# Minibinder replacements against an Archangiaceae DUF705 protein

The target is a DUF705 domain-containing protein from Archangiaceae, and the sequence used here may be one domain of it.

Target sequence: MTSPAAPSPAIYVDVDDTLVRSFGAKRIPMTGMVERVRELAQKGATLYLWSTGGAEYARRTAAELGLEDCFQAFLPKPEVLIDDRALEDWKVSEIHPAACHSMRLEDILRTRRG

The site spans strand residues Arg21, Ser22, Phe23, Lys26, Ile28 and Pro29, loop residues Asp17, Gly24, Met30 and His96, and helical residues Thr31, Gly32, Ala98 and His101. The binder is a helical protein of 73 residues that faces the site with its first two helices.

Starting design: QNPRLEAERALMAEDLANYALSHGRRELSPALLEEMREAIDAEVDEMDLSPARKRRFKRDLFQEFRAAFRRLQ

All structures and binding outcomes here are computed predictions, not measurements. Each round makes replacements in the working design, the best binder so far.

## Round 1: Leu11His and Glu43Asp

Binder Leu11, in helix 1, rests against target Ala98 and His101. Glu43, in helix 2, lies against target Phe23 and near the like charge of Asp17. The model suggests that Leu11His with Glu43Asp leaves affinity about where it was, so neither is kept.

His11 touches His101 but not Ala98. The shorter Asp43 still meets Phe23 and is no longer close to Asp17, with no evident net benefit.

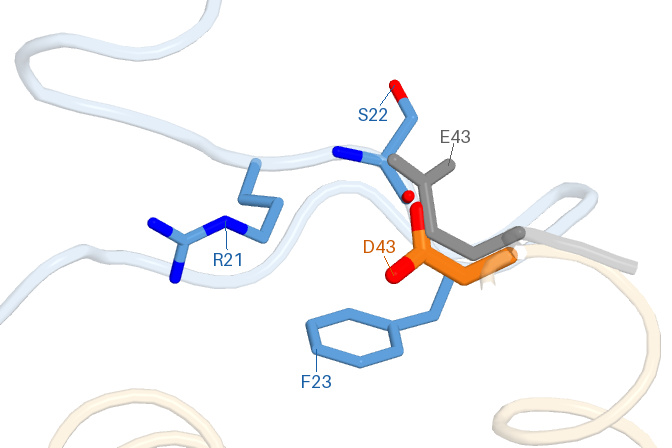
Glu43Asp beside target Arg21, Ser22 and Phe23, with the old side chain in gray, the new one in orange and target residues in blue. Here and below, any dashes link polar atoms that lie close in one sampled model; the discussion ignores those that don't recur across predictions.

## Round 2: Leu11Gln

Leu11, the binder's contact with target Ala98 and His101, becomes a polar glutamine. Once this replacement is made, the predicted interaction is essentially preserved, and the starting design stays in place.

Gln11 lies against His101 and lets go of Ala98. The position apparently does not need a hydrophobic side chain.

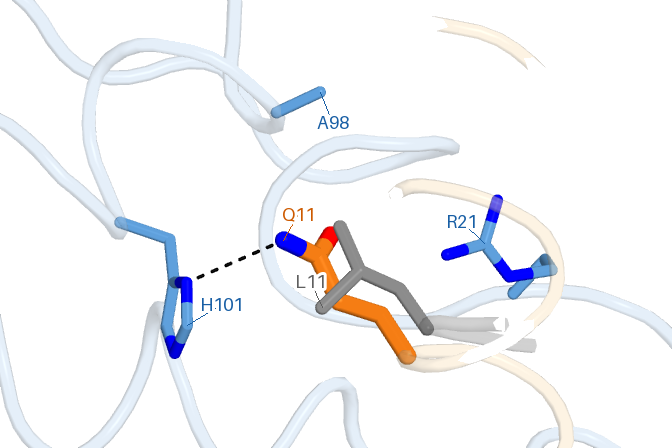
Leu11Gln with target Arg21, Ala98 and His101.

## Round 3: Leu11Gln and Tyr19Trp

Leu11Gln returns alongside a replacement of Tyr19, which sits in helix 1 against target Lys26 and Ile28. Predicted affinity improves, and both replacements enter the working design.

Gln11 now touches Ala98 and hydrogen bonds to its backbone, while Trp19 keeps the tyrosine's partners. Since Leu11Gln alone changes little, the tryptophan probably makes the difference here, perhaps by covering more of Ile28 and the hydrocarbon part of Lys26.

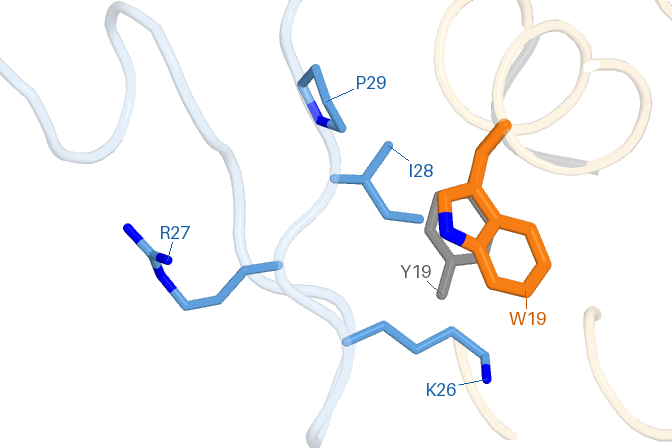
Tyr19Trp with target Lys26, Arg27, Ile28 and Pro29.

## Round 4: Glu35Gln

Binder Glu35, in helix 2, lies along target Lys26 and forms a salt bridge with it. The model suggests that Glu35Gln leaves affinity far lower, and Glu35 stays.

The variant cannot be placed on the target with confidence. Glutamine has nearly the shape of glutamate but no charge, so the pairing with Lys26 is probably what matters.

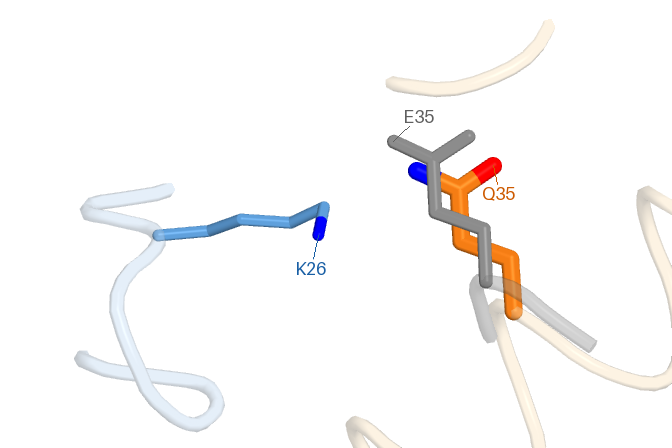
Glu35Gln with target Lys26.

## Round 5: Leu16Tyr and Ala39Ile

Leu16 in helix 1 and Ala39 in helix 2 both touch target Phe23. With both enlarged, the predicted interaction is badly undermined, and the pair is dropped.

Tyr16 meets Ile28 instead of Phe23, and Ile39 touches both. Binder Met12 loses Phe23, Gln11 loses its backbone hydrogen bond, and Glu8 moves onto Ala98, ceding its salt bridge with target Arg21 to Glu43. The added bulk may crowd Phe23 and shift the binder, though neither replacement can be singled out.

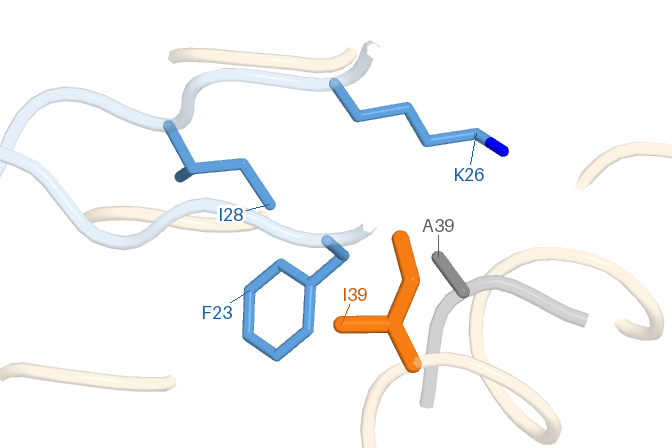
Ala39Ile with target Phe23, Lys26 and Ile28.

## Round 6: Met12Leu and Glu43Asp

Binder Met12, in helix 1, lies across target Arg21 and Phe23, and Glu43 also meets Phe23. Predicted affinity declines steeply from the working design, which stands.

Leu12 and Asp43 keep those partners, but their surroundings change. Binder Arg4 hydrogen bonds to His96, Ile40 reaches Phe23, Glu8 trades its Arg21 salt bridge for contact with Ala98, and Gln11 loses its backbone hydrogen bond. Asp43 is tolerated in round 1, which casts suspicion on Leu12, but the background differs and the cause is uncertain.

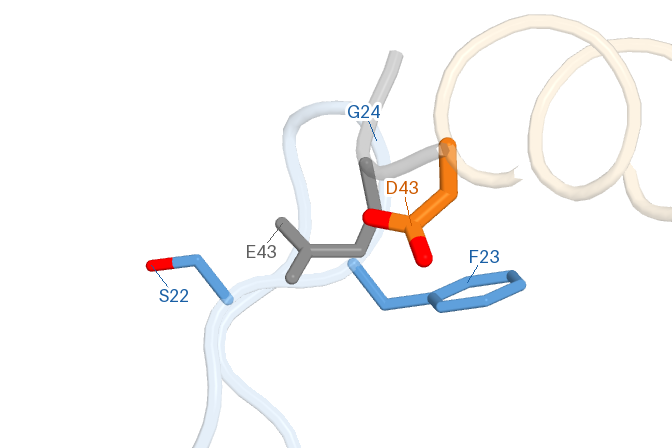
Glu43Asp with target Ser22, Phe23 and Gly24.

## Round 7: Ser22Arg and Glu43Tyr

Binder Ser22, in helix 1, has no consistent contact with the target, while Glu43 rests on target Phe23. The model suggests that these replacements raise affinity, and both are carried forward.

Tyr43 hydrogen bonds to Asp17 and lies against Arg21 and Phe23. Arg22 only grazes Pro29, and binder Met36 now meets Lys26. Tyrosine plausibly suits this spot, offering a ring to Phe23 and a hydrogen bond donor to an aspartate that would repel glutamate. Its share of the gain cannot be separated from that of Arg22.

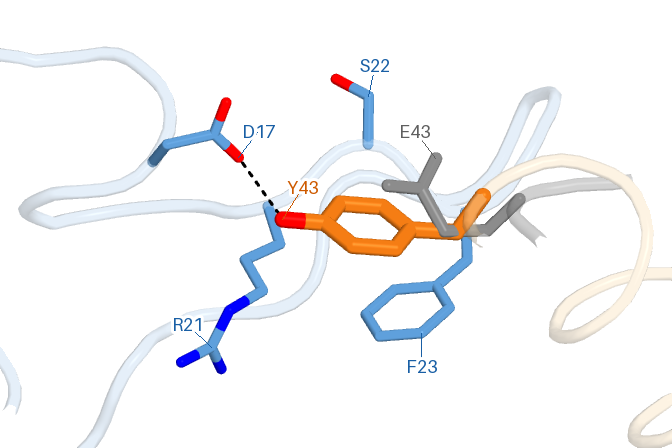
Glu43Tyr with target Asp17, Arg21, Ser22 and Phe23.

## Round 8: Arg22Gln and Glu35Tyr

Binder Arg22 brushes target Pro29, and Glu35 holds the salt bridge to Lys26. Once both are replaced, the modelled interaction is greatly weakened, so neither change is kept.

Gln22 finds no lasting partner, and Tyr35 touches Lys26 without pairing with its charge. Binder Leu16 also loses Ile28, and Met36 loses Lys26. Given round 4, the missing negative charge is the likelier cause.

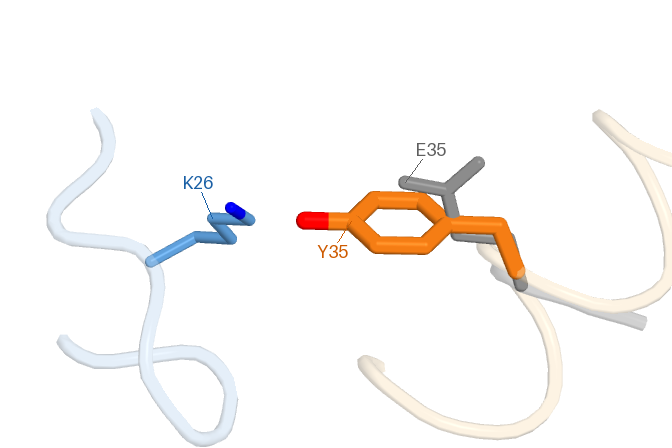
Glu35Tyr with target Lys26.

## Round 9: Met12Ile

Met12, against target Arg21 and Phe23, becomes a branched isoleucine. Predicted affinity shows no real departure from the working design, and Met12 remains.

Ile12 keeps both partners, although binder Leu16 leaves Ile28, Met36 leaves Lys26 and Tyr43 loses its hydrogen bond to Asp17. Those contacts seem dispensable here. The tolerance of isoleucine also means that branching alone cannot explain round 6.

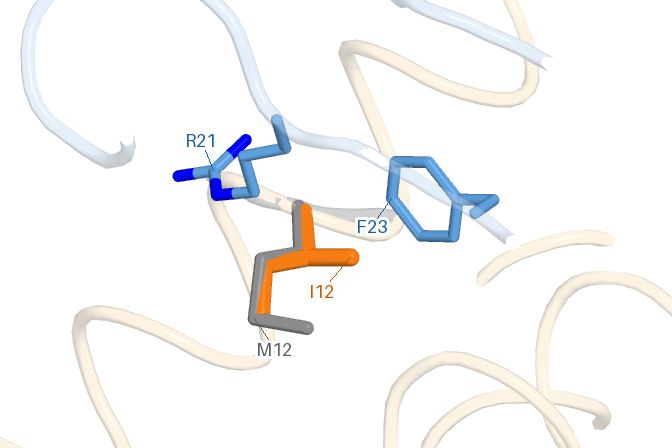
Met12Ile with target Arg21 and Phe23.

## Round 10: Glu8Asn and Trp19Arg

At this stage Glu8, in helix 1, only skims target Arg21, His96 and Ala98, while Trp19 covers Lys26 and Ile28. The model suggests that the two replacements leave affinity much lower, and they are discarded.

No reliable binding pose emerges. Arg19 would put a positive charge beside Lys26 and remove a ring from Ile28, while Asn8 would remove a negative charge near Arg21. Either could contribute.

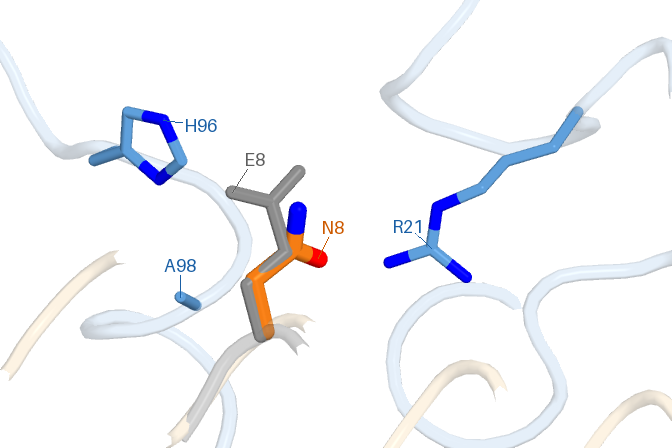
Glu8Asn with target Arg21, His96 and Ala98, the variant laid onto the earlier design's pose.

## Round 11: Asp15Tyr

Binder Asp15, in helix 1, forms a salt bridge with target Arg21, touches Met30 and hydrogen bonds to Thr31, including its backbone. With tyrosine in its place, the predicted interaction is severely undermined, and Asp15 stays.

The model finds no dependable placement for the binder. A small carboxylate can pair with arginine while accepting hydrogen bonds, a combination that a bulky, neutral ring probably cannot reproduce.

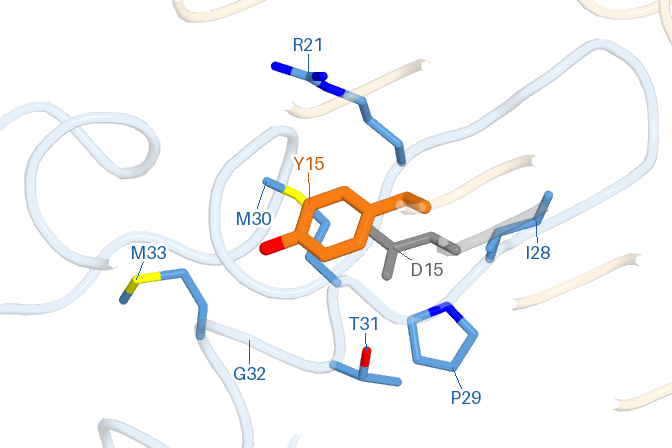
Asp15Tyr with target Arg21, Ile28, Pro29, Met30, Thr31, Gly32 and Met33.

## Round 12: Leu16Met and Leu61His

Binder Leu16 sits against target Phe23 and Ile28, and Leu61, in helix 3, just reaches Phe23. Predicted affinity falls far below that of the working design, and both leucines are retained.

Met16 and His61 keep the same partners. Tyr43 loses its hydrogen bond to Asp17, but that is tolerated in round 9, so the contacts do not explain the drop. A polar histidine might disturb the binder's own packing.

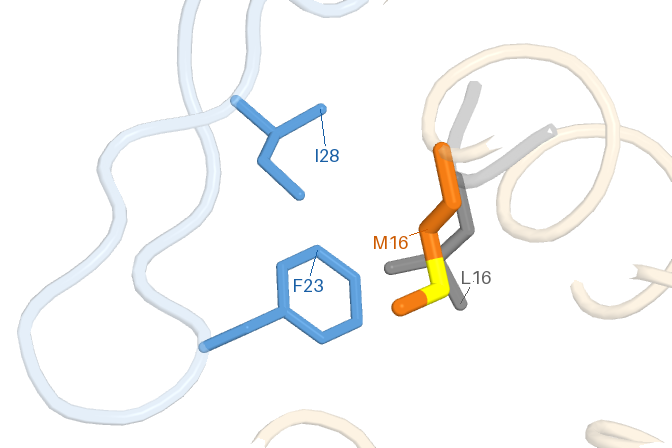
Leu16Met with target Phe23 and Ile28.

## Round 13: Asp15Tyr and Glu35Tyr

Binder Asp15 pairs with target Arg21 and engages Met30 and Thr31, while Glu35 pairs with Lys26. The model suggests that tyrosine at both positions leaves affinity far lower, and the working design is unchanged.

The complex has no trustworthy pose. Both acidic side chains are gone, and Asp15Tyr is enough for this result on its own.

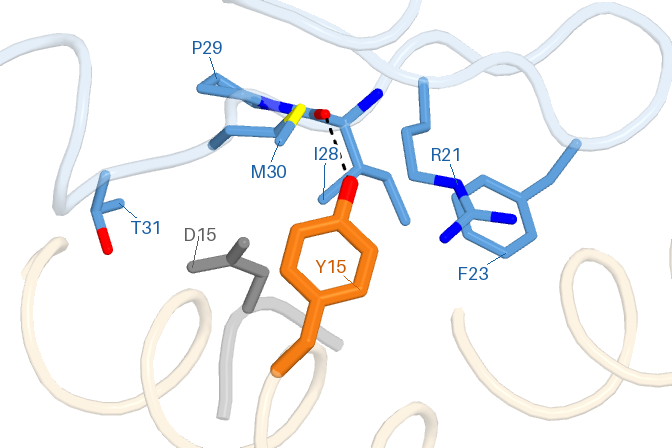
Asp15Tyr with target Arg21, Phe23, Ile28, Pro29, Met30 and Thr31.

## Round 14: Gln11Leu and Trp19Tyr

Gln11, now against target His101, and Trp19, against Lys26 and Ile28, revert to their starting residues. The predicted interaction is roughly preserved, and the working design keeps Gln11 and Trp19.

Leu11 touches Ala98 and His101, and Tyr19 takes over the tryptophan's contacts. Binder Glu8 gains a hydrogen bond to His96, while Glu35 loses its packing on Lys26 but keeps the salt bridge. The advantage seen in round 3 seems to depend on the background, which now includes Arg22 and Tyr43.

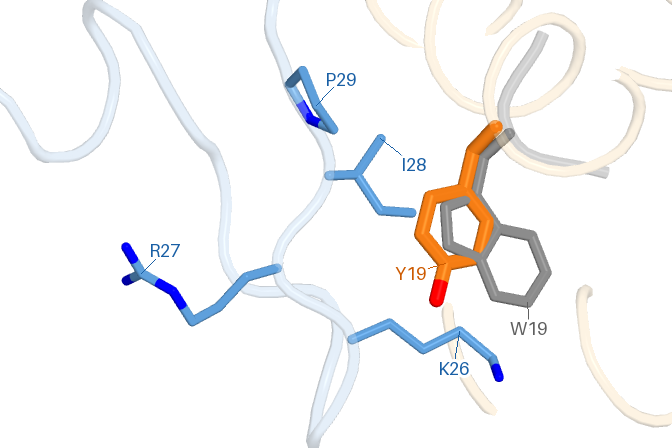
Trp19Tyr with target Lys26, Arg27, Ile28 and Pro29.

## Round 15: Ala39Leu

Binder Ala39 makes only glancing contact with target Phe23, Gly24 and Lys26. With leucine here, computed affinity stays about level, so Ala39 remains.

Leu39 settles against Phe23 and Lys26, and Gln11 reaches Ala98. Meanwhile Asp15 loses a hydrogen bond to Thr31, though not the backbone one, Leu16 leaves Ile28, and Glu35 no longer packs along Lys26. Gains and losses may cancel, and bulk at position 39 alone seems insufficient to explain round 5.

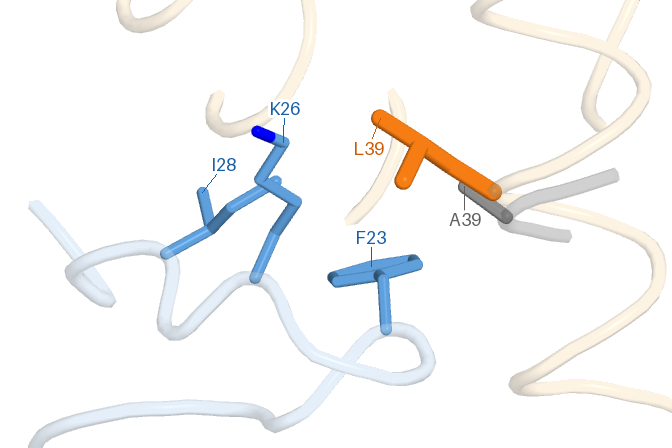
Ala39Leu with target Phe23, Lys26 and Ile28.

## Round 16: Ala7Val

Binder Ala7, early in helix 1, has no regular partner on the target. The model suggests that Ala7Val leaves affinity higher, and it joins the working design.

Val7 only brushes Ala98, but nearby Glu8 gains a hydrogen bond to His96 and Gln11 comes to rest on Ala98. The benefit may be largely indirect, with the larger side chain helping to seat this end of the helix.

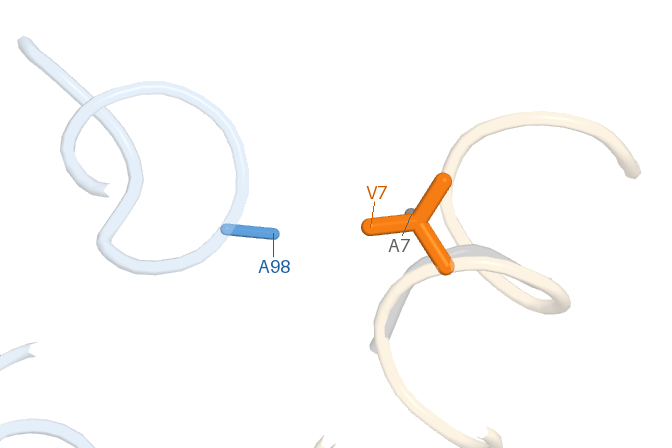
Ala7Val with target Ala98.

## Round 17: Asp15Thr and Tyr43Leu

Binder Asp15 engages target Arg21, Met30 and Thr31, while Tyr43 hydrogen bonds to Asp17 and lies against Arg21 and Phe23. Once both are replaced, the predicted interaction is drastically weakened, and neither is kept.

No convincing pose is found. Threonine is small but uncharged, and leucine lacks both the ring and the hydroxyl. Losing the Asp15 charge would fit round 11, although Leu43 may contribute too.

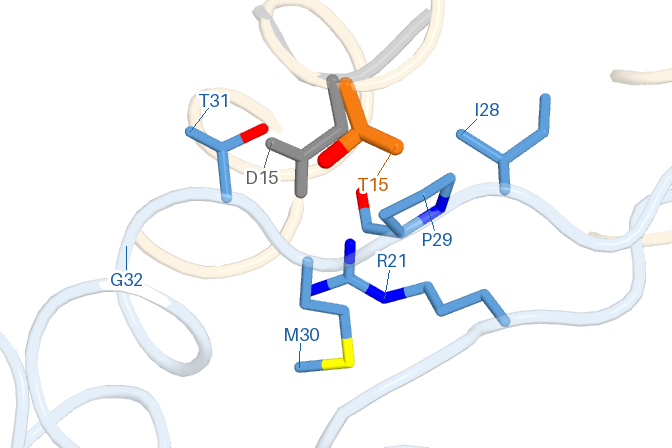
Asp15Thr with target Arg21, Ile28, Pro29, Met30, Thr31 and Gly32, the variant laid onto the earlier design's pose.

## The final design

The best design comes from round 16 and carries Ala7Val, Leu11Gln, Tyr19Trp, Ser22Arg and Glu43Tyr. Its predicted binding is far better than that of the starting design, and its interface is modelled with confidence.

Final sequence: QNPRLEVERAQMAEDLANWALRHGRRELSPALLEEMREAIDAYVDEMDLSPARKRRFKRDLFQEFRAAFRRLQ

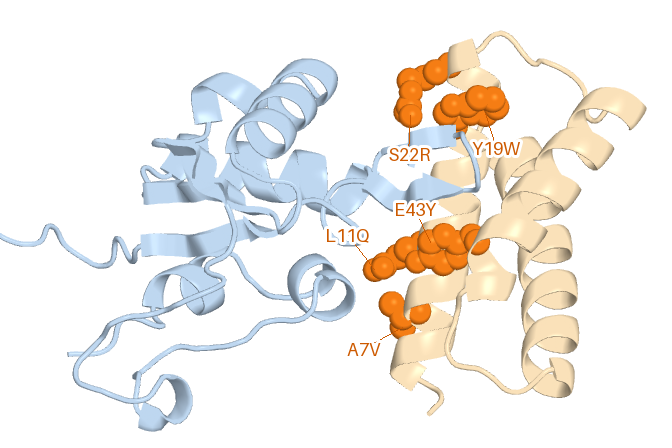
The whole final complex, with the target in pale blue, the binder in pale orange and side chains that differ from the start as orange spheres.

## What this target wants from a binder

The predictions favor acidic side chains at binder positions 15 and 35: aspartate facing target Arg21 and the Thr31 backbone, and glutamate facing Lys26. Every variant that neutralizes either fares far worse.

Around target Phe23 and Ile28, they favor nonpolar packing from methionine or isoleucine at binder position 12, leucine at 16, alanine or leucine at 39, and tryptophan or tyrosine at 19. Tyrosine at 43, reaching target Asp17, is favored in combination with binder Arg22. Near target Ala98, valine at position 7 is preferred to alanine, while position 11 accepts leucine or glutamine.

Besides losing either acid, the changes to avoid are enlarging positions 16 and 39 together and the pairs Met12Leu with Glu43Asp, Glu8Asn with Trp19Arg, and Leu16Met with Leu61His. Each is predicted to be very costly, although the responsible member of each pair is unresolved.